# Designing a minibinder for a bacterial stabilization protein

Target, a bacterial stabilization protein: MKLRYTLPALADLDSILTYVAEASPRGAARVQQRIQHVIDLLLTHPEIGLRTDDPDIRRLTTTPYPFLVFYEIGNEEIIIHAIRHGARDPGGMPGSHGSI

Starting minibinder: MSWKAVNELFKKFIELLMKYAGKDRTVDVSNAPSVLLGNPKAKVKLMKKIFKENLSVFPEKERKELEKLFEEVEKED

The predicted pose of the binder on its target:
């Protein structure tokens, strides 16, 4: 199982990590480790994310952090499409759905 | 090489790559979270890897400018 990022997803990840690092380098390290762990889980258990309104896109939370990883299960690959803050931009997410 | 310079270059690099290759272009970066936060040299190495894999999408002027920016960042400290 291979892992790929869209260019927007890579930009999302960079923005999150650099933003958190400005306030807390240790906090950024913890966020980085949690996102990596979630991605590693997707490579072995691609079905664990919730389905979105887009039939090709699933989402998975980085609990306890408020980030959502949006991804697609392709032919022997996982494609990360976006990583977004769940409370800040619900309308801009792939297959987005309001908190209600 | 400073985090500030590398982070600014990374944002510019990805924006240019999206402009010329399209937002649907994907890259193979299985350890991206650790590389993006790890150290400046590793992040530059990642950018250069992606750049080499996608050289043909950039106009010649932009390609030469990026090559110059990579060299400038690598000469710091």

All structures and binding effects described here are computed, so however reasonable they look, none is a measurement.

## Contacts with the target's helices

Q: What does Arg25Phe + Leu37Arg + Lys43Arg do to the starting binder?

A: The combination is predicted to be strongly deleterious. In the binder's loop, Phe25 still lies against target Leu7 but loses the backbone hydrogen bond to it. In the second helix, Leu37 packs against target Ala28, Ala29 and Gln32, whereas Arg37 only grazes Gln32. Arg43 preserves the salt bridge to target Asp14. Other contacts shift too, so no single replacement can be blamed. The starting binder remains the working design.

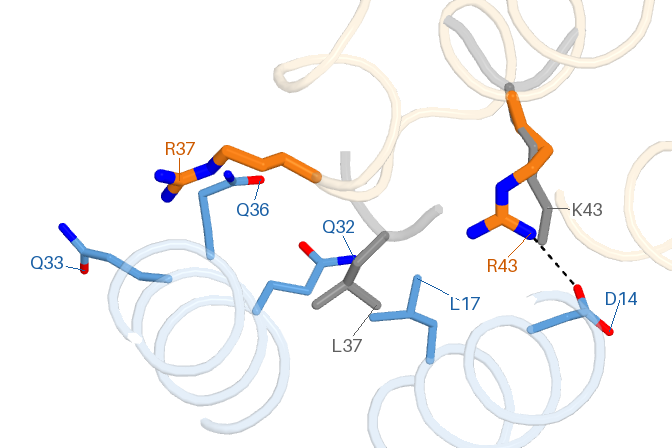
Leu37Arg and Lys43Arg near target Asp14, Leu17, Gln32 and Gln36, with the old binder laid onto the new pose; old side chains are gray, new ones orange and target residues blue. In every panel, a dashed line is a polar contact in that particular model; only those that persist from model to model count as bonds in the text.

Q: How does Ile50Ser, in the binder's third helix, fare?

A: It is predicted to be deleterious and is dropped. Ile50 only brushes target Leu10, and Ser50 makes no lasting contact. Binder Leu37 also loses target Ala29. With so little direct contact at stake, the isoleucine may matter mainly as hydrophobic support within the binder.

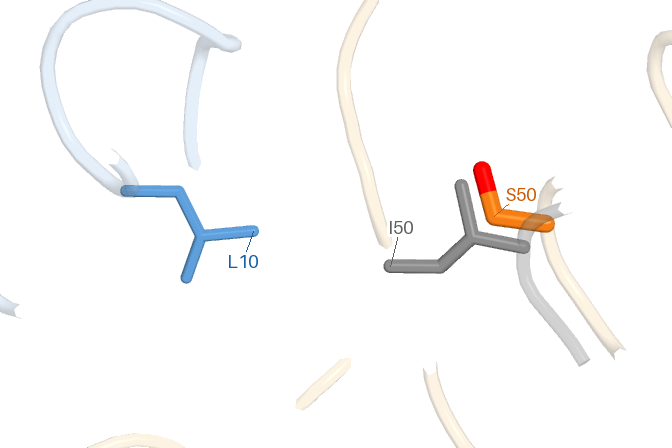
Ile50Ser beside target Leu10.

## The strand and the neighboring helices

Q: What follows from Asp28Leu, in the binder's strand?

A: This replacement is predicted to be beneficial. Asp28 hardly reaches target Lys2, Leu3 and Arg4, while Leu28 packs against Lys2 and Arg4. Next door, binder Val29 gains a backbone hydrogen bond to target Leu3 and contact with Tyr5. Lysine and arginine have long hydrocarbon stems, and leucine probably rests on these while helping the strands pair further. Leu28 enters the working design.

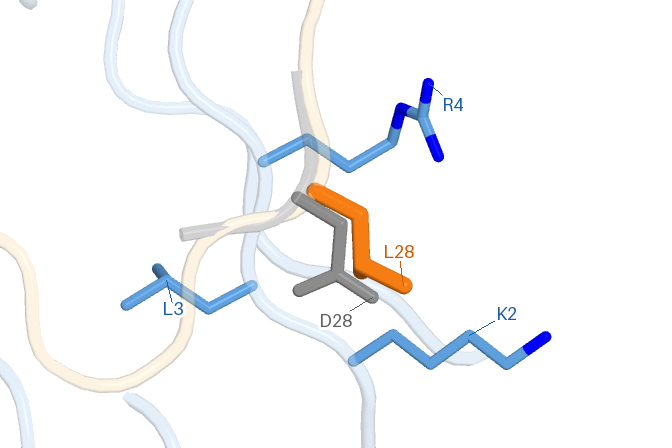
Asp28Leu with target Lys2, Leu3 and Arg4.

Q: What is the effect of Ile14Leu + Ser34Pro + Leu37Ile?

A: The predicted effect is deleterious, and the working design stands. Binder position 14 moves from target Leu7 to Leu10 and Ala11. Pro34 reaches target Tyr5, Leu13 and Gln36, where serine had little contact, and Ile37 adds Ala29 and a backbone hydrogen bond to Gln32. However, binder Pro33 leaves target Leu13 and Gln32, and binder Ala32 leaves Tyr5. The second helix may be seated less well despite its new contacts.

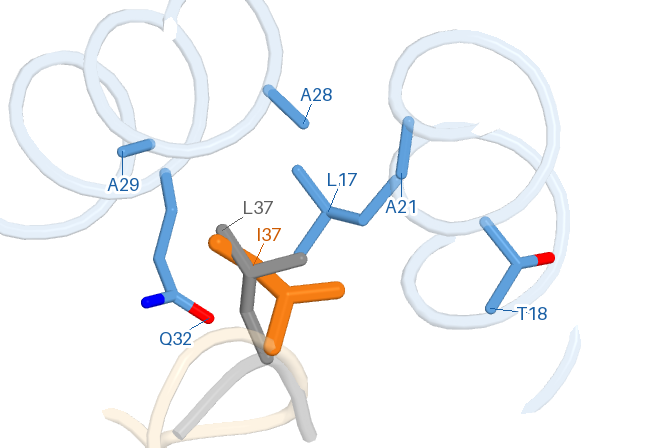
Leu37Ile among target Leu17, Ala21, Ala28, Ala29 and Gln32.

Q: Does Lys23Ala, in the binder's loop, make a difference?

A: It is predicted to be neutral. Alanine touches target Pro8 just as lysine does, suggesting that this contact needs neither length nor positive charge. The working design keeps Lys23.

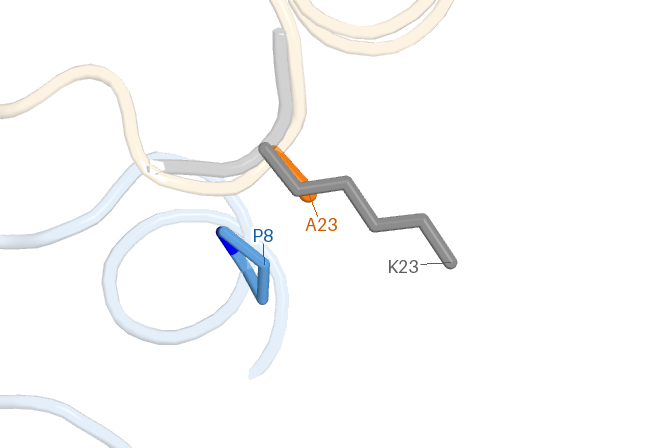
Lys23Ala next to target Pro8.

Q: How does the binder respond to Phe10Lys + Met18Ile + Thr26Leu?

A: Together these are predicted to be strongly deleterious, leaving no reliable model of the complex, and none is kept. In the working design, Phe10 packs against target Leu10 and Asp14, and Met18 against Leu7 and Pro8. Binder Thr26 lies along target Arg4, Tyr5 and Thr6 and hydrogen-bonds to Arg4. Losing the aromatic ring, the flexible methionine or the threonine hydroxyl could each contribute.

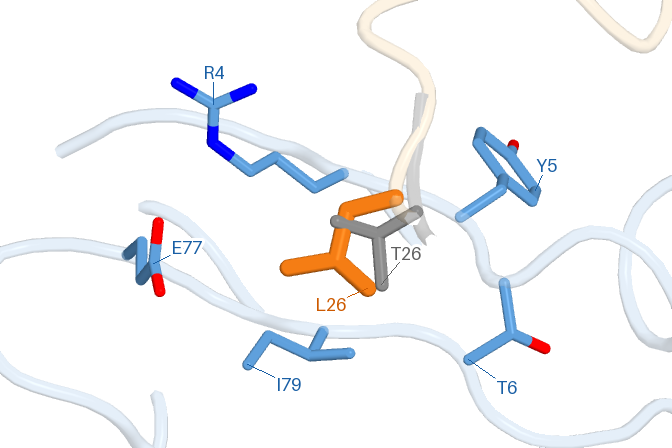
Thr26Leu with target Arg4, Tyr5 and Thr6.

Q: What comes of Phe10Val + Leu17Val + Gly22Ala?

A: This set is predicted to be deleterious and is set aside. Binder Val10 loses the phenylalanine's contact with target Leu10 and scarcely reaches Asp14. Val17 still meets target Leu7, while Ala22 loses the glycine's faint touch there. Binder Ile14 and Met18 also leave Leu7, as Val27 and Ile50 move onto it. Looser packing by the first helix is a possible cause.

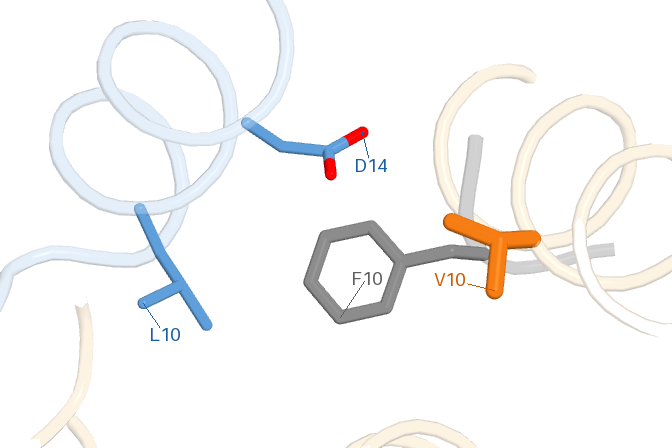
Phe10Val beside target Leu10 and Asp14.

## The second helix and its surroundings

Q: What happens with Pro33Val?

A: On its own, this replacement is predicted to be strongly deleterious, and the binder's placement becomes uncertain. Binder Pro33 fits against target Leu13, Gln32 and Gln36. Valine is also small and nonpolar, so the proline ring's shape, or its hold on the backbone near the start of the helix, probably matters. Pro33 stays.

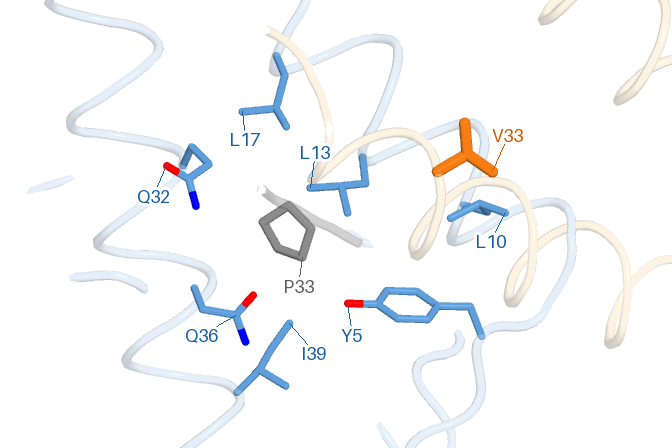
Pro33Val laid onto the earlier design's pose, with target Leu13, Gln32 and Gln36 among the surrounding residues.

Q: Where does Leu17Phe + Arg25Tyr + Leu28Tyr lead?

A: The prediction is neutral, so the working design is unchanged. Binder Phe17 and Tyr25 both keep contact with target Leu7, and Tyr25 retains the backbone hydrogen bond. Tyr28 covers target Lys2 and Arg4 as leucine does. These positions seem to have room for aromatic rings, with no net gain.

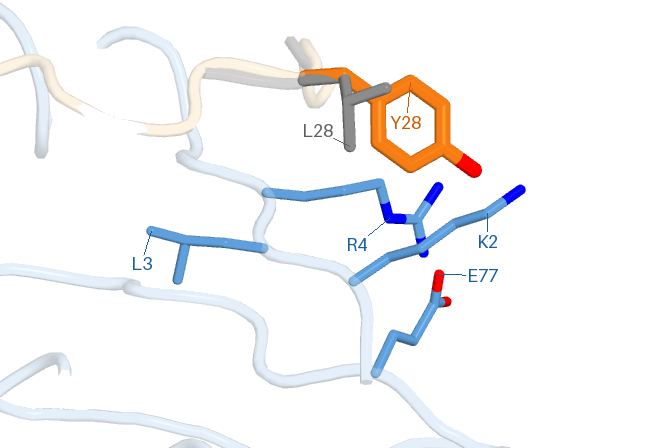
Leu28Tyr with target Lys2, Leu3, Arg4 and Glu77.

Q: What is the result of Leu17Ile + Leu28Lys + Leu36Ser?

A: A strongly deleterious effect is predicted, with no dependable bound arrangement, and the set is discarded. Binder Leu17 ordinarily touches target Leu7. Lys28 would bring a positive charge toward target Lys2 and Arg4, and Ser36 would remove most of the side chain that packs against target Leu13 and Asp14. Both are plausible liabilities, but this trial cannot separate them.

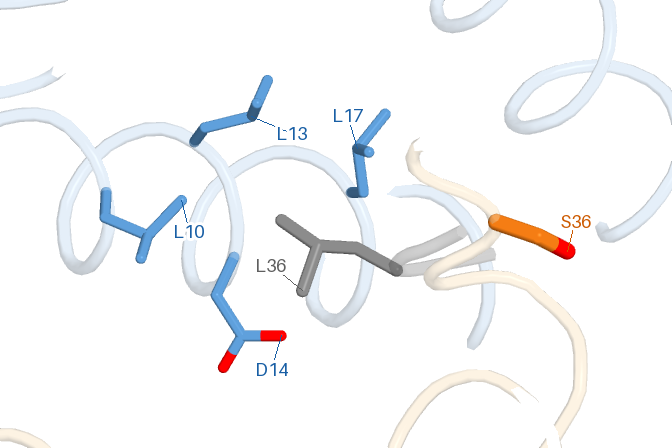
Leu36Ser laid onto the earlier design's pose, near target Leu10, Leu13, Asp14 and Leu17.

Q: What does Leu17Ala + Lys23Asp + Leu36Ile do?

A: The trio is predicted to be beneficial. Binder Ala17 largely withdraws from target Leu7, and Asp23 keeps the contact with Pro8. Ile36 holds target Leu13 and Asp14 and additionally reaches target Leu17. Binder Ile14 and Met18 gain target Ala11, and Val27 takes up Leu10 as Phe10 leaves it. The helices may settle more snugly, though no one replacement can take the credit. All three join the working design.

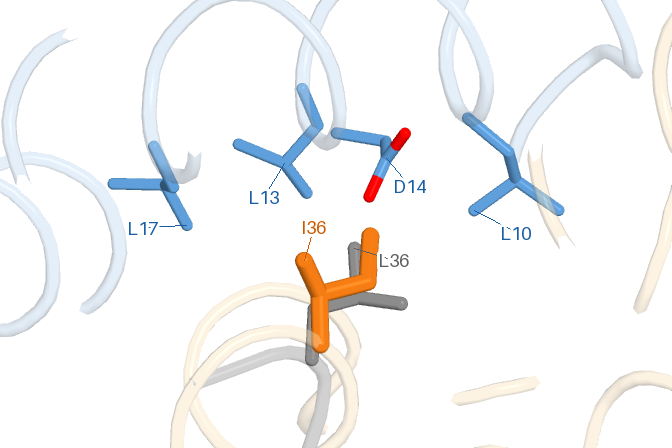
Leu36Ile with target Leu10, Leu13, Asp14 and Leu17.

## Around the target's first helix and strand

Q: How does Ile14Leu behave by itself?

A: It is predicted to be neutral and is not adopted. Binder Leu14 keeps target Ala11 and trades Leu7 for Leu10, while binder Met18 loses Ala11. One nonpolar contact appears to substitute for another. This hints that the earlier loss with Ile14Leu + Ser34Pro + Leu37Ile involves its partners, although the working design has changed since.

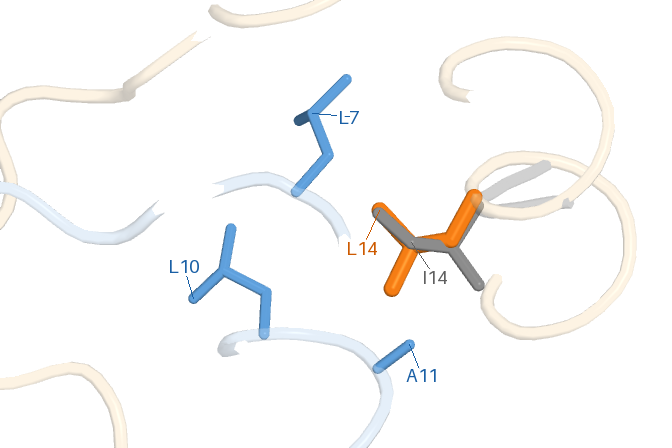
Ile14Leu among target Leu7, Leu10 and Ala11.

Q: What about Phe10Gln + Pro33Arg + Leu37Lys?

A: The outcome is predicted to be strongly deleterious, and no trustworthy complex emerges. Polar or charged groups displace binder Phe10 from target Asp14, Pro33 from Leu13, Gln32 and Gln36, and Leu37 from Leu17, Ala28 and Gln32. Given the Pro33Val result, losing the proline might be enough to explain this. The working design carries on.

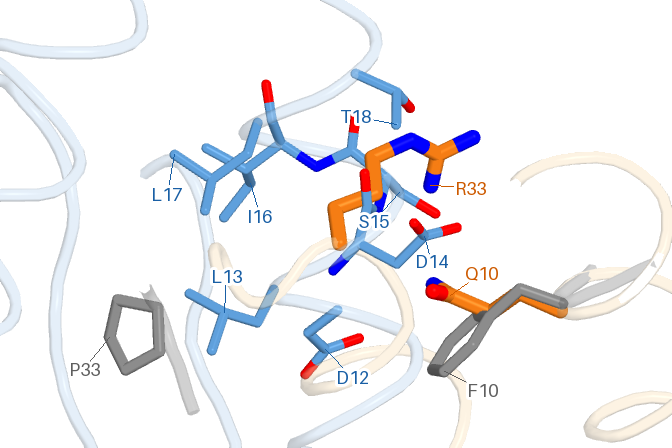
Pro33Arg and Phe10Gln laid onto the earlier design's pose, along target Asp12 through Thr18.

Q: What does Ile14Trp + Leu28Gln + Ser30Ile bring?

A: This combination is predicted to be strongly deleterious and is left behind. Binder Trp14 keeps target Leu7 and Ala11, adds Leu10 and Asp14, and hydrogen-bonds to Asp14, while binder Met18 loses Ala11. Gln28 retains target Lys2 but loses Arg4. Ile30 keeps the serine's backbone hydrogen bond to target Gln36. The contacts do not explain so large a drop, though crowding by tryptophan or poorer strand packing may contribute.

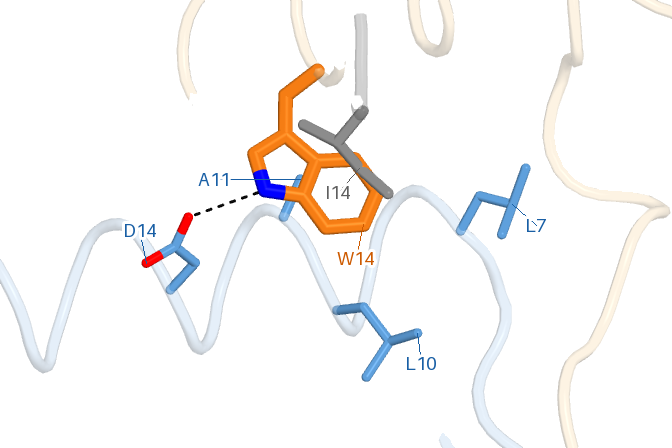
Ile14Trp with target Leu7, Leu10, Ala11 and Asp14.

Q: What is the effect of Val29Ala, just past the binder's strand?

A: The replacement is predicted to be deleterious, so Val29 stays. Ala29 keeps both the backbone hydrogen bond to target Leu3 and the contact with Tyr5, and binder Ser30 gains Leu3. No lost contact accounts for the result. Valine may cover Tyr5 more fully, or better favor an extended backbone.

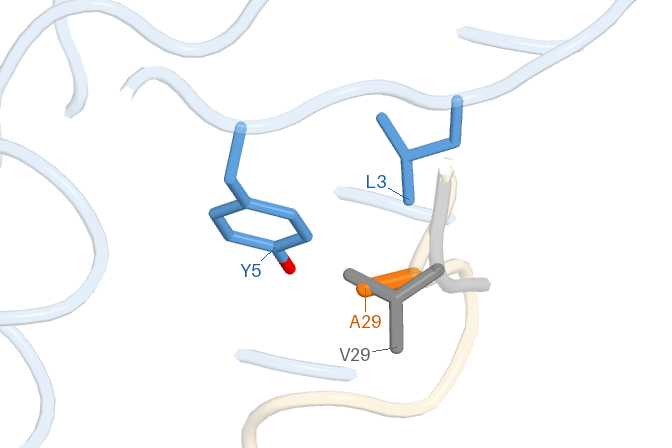
Val29Ala beside target Leu3 and Tyr5.

## Nonpolar positions across the binder

Q: How does Arg25Tyr + Val35Ala + Leu37Val fare?

A: These replacements are predicted to be neutral overall and are not carried forward. Binder Tyr25 preserves the packing and backbone hydrogen bond with target Leu7. Position 35 has no persistent target contact with either side chain. Val37 meets target Leu17, Ala28 and Gln32 just as leucine does, so a shorter nonpolar group seems adequate. Nearby, packing around target Leu10 and Ala11 is reshuffled.

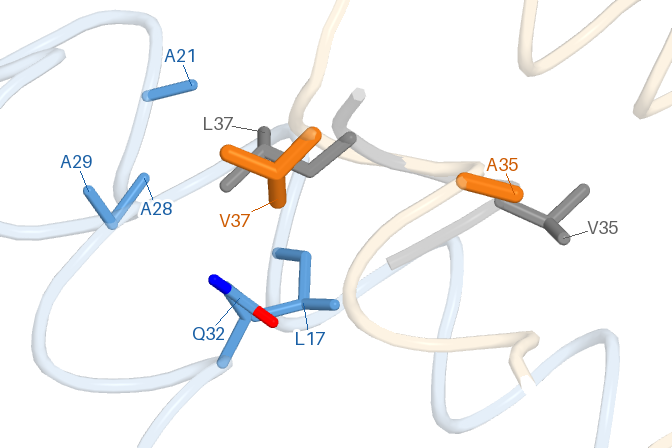
Leu37Val and Val35Ala, with target Leu17, Ala21, Ala28, Ala29 and Gln32.

Q: What happens with Ile50Arg?

A: It is predicted to be strongly deleterious, yielding no credible binding arrangement. In the working design, binder Ile50 packs against target Leu7. Arginine would put a long, charged side chain into that nonpolar setting. As with serine, the result suggests that this position needs hydrophobic bulk, and Ile50 is retained.

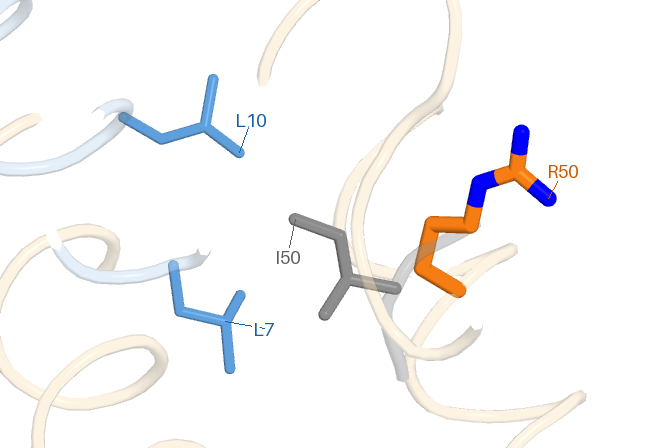
Ile50Arg near target Leu7 and Leu10.

## What this target wants

The best design carries Leu17Ala + Lys23Asp + Asp28Leu + Leu36Ile. It is predicted to bind far better than the starting binder, with a confidently modelled interface.

Final sequence: MSWKAVNELFKKFIELAMKYAGDDRTVLVSNAPSVILGNPKAKVKLMKKIFKENLSVFPEKERKELEKLFEEVEKED

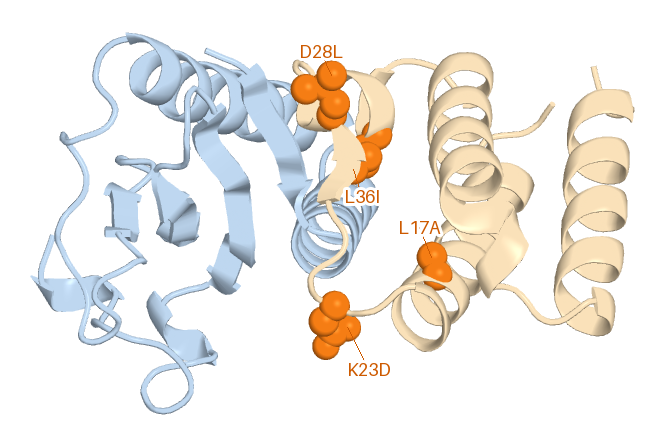
The final complex, with the target pale blue, the binder pale orange and side chains that differ from the start shown as orange spheres.

The predictions favor a binder that pairs with the target's first strand and adjoining residues, through backbone hydrogen bonds from binder Arg25, Val27 and Val29 to target Leu7, Tyr5 and Leu3. Binder Thr26 adds a hydrogen bond to target Arg4. Position 28 is best served by leucine lying against target Lys2 and Arg4, with tyrosine apparently tolerated, and position 29 prefers valine to alanine.

Against the target's helices, the predictions favor proline at binder position 33 and medium-sized nonpolar side chains at 14, 36, 37 and 50. Phe10 and Met18 are worth keeping, though neither is tested alone. Binder Lys11 and Lys43 form modelled salt bridges to target Asp14, while positions 17, 23 and 25 appear more permissive.

The clearest things to avoid are replacing Pro33, making position 50 polar or charged, and trimming Val29 to alanine. Polar or charged replacements at 10, 28, 36 and 37, and tryptophan at 14, are also suspect, but that evidence comes only from combined replacements.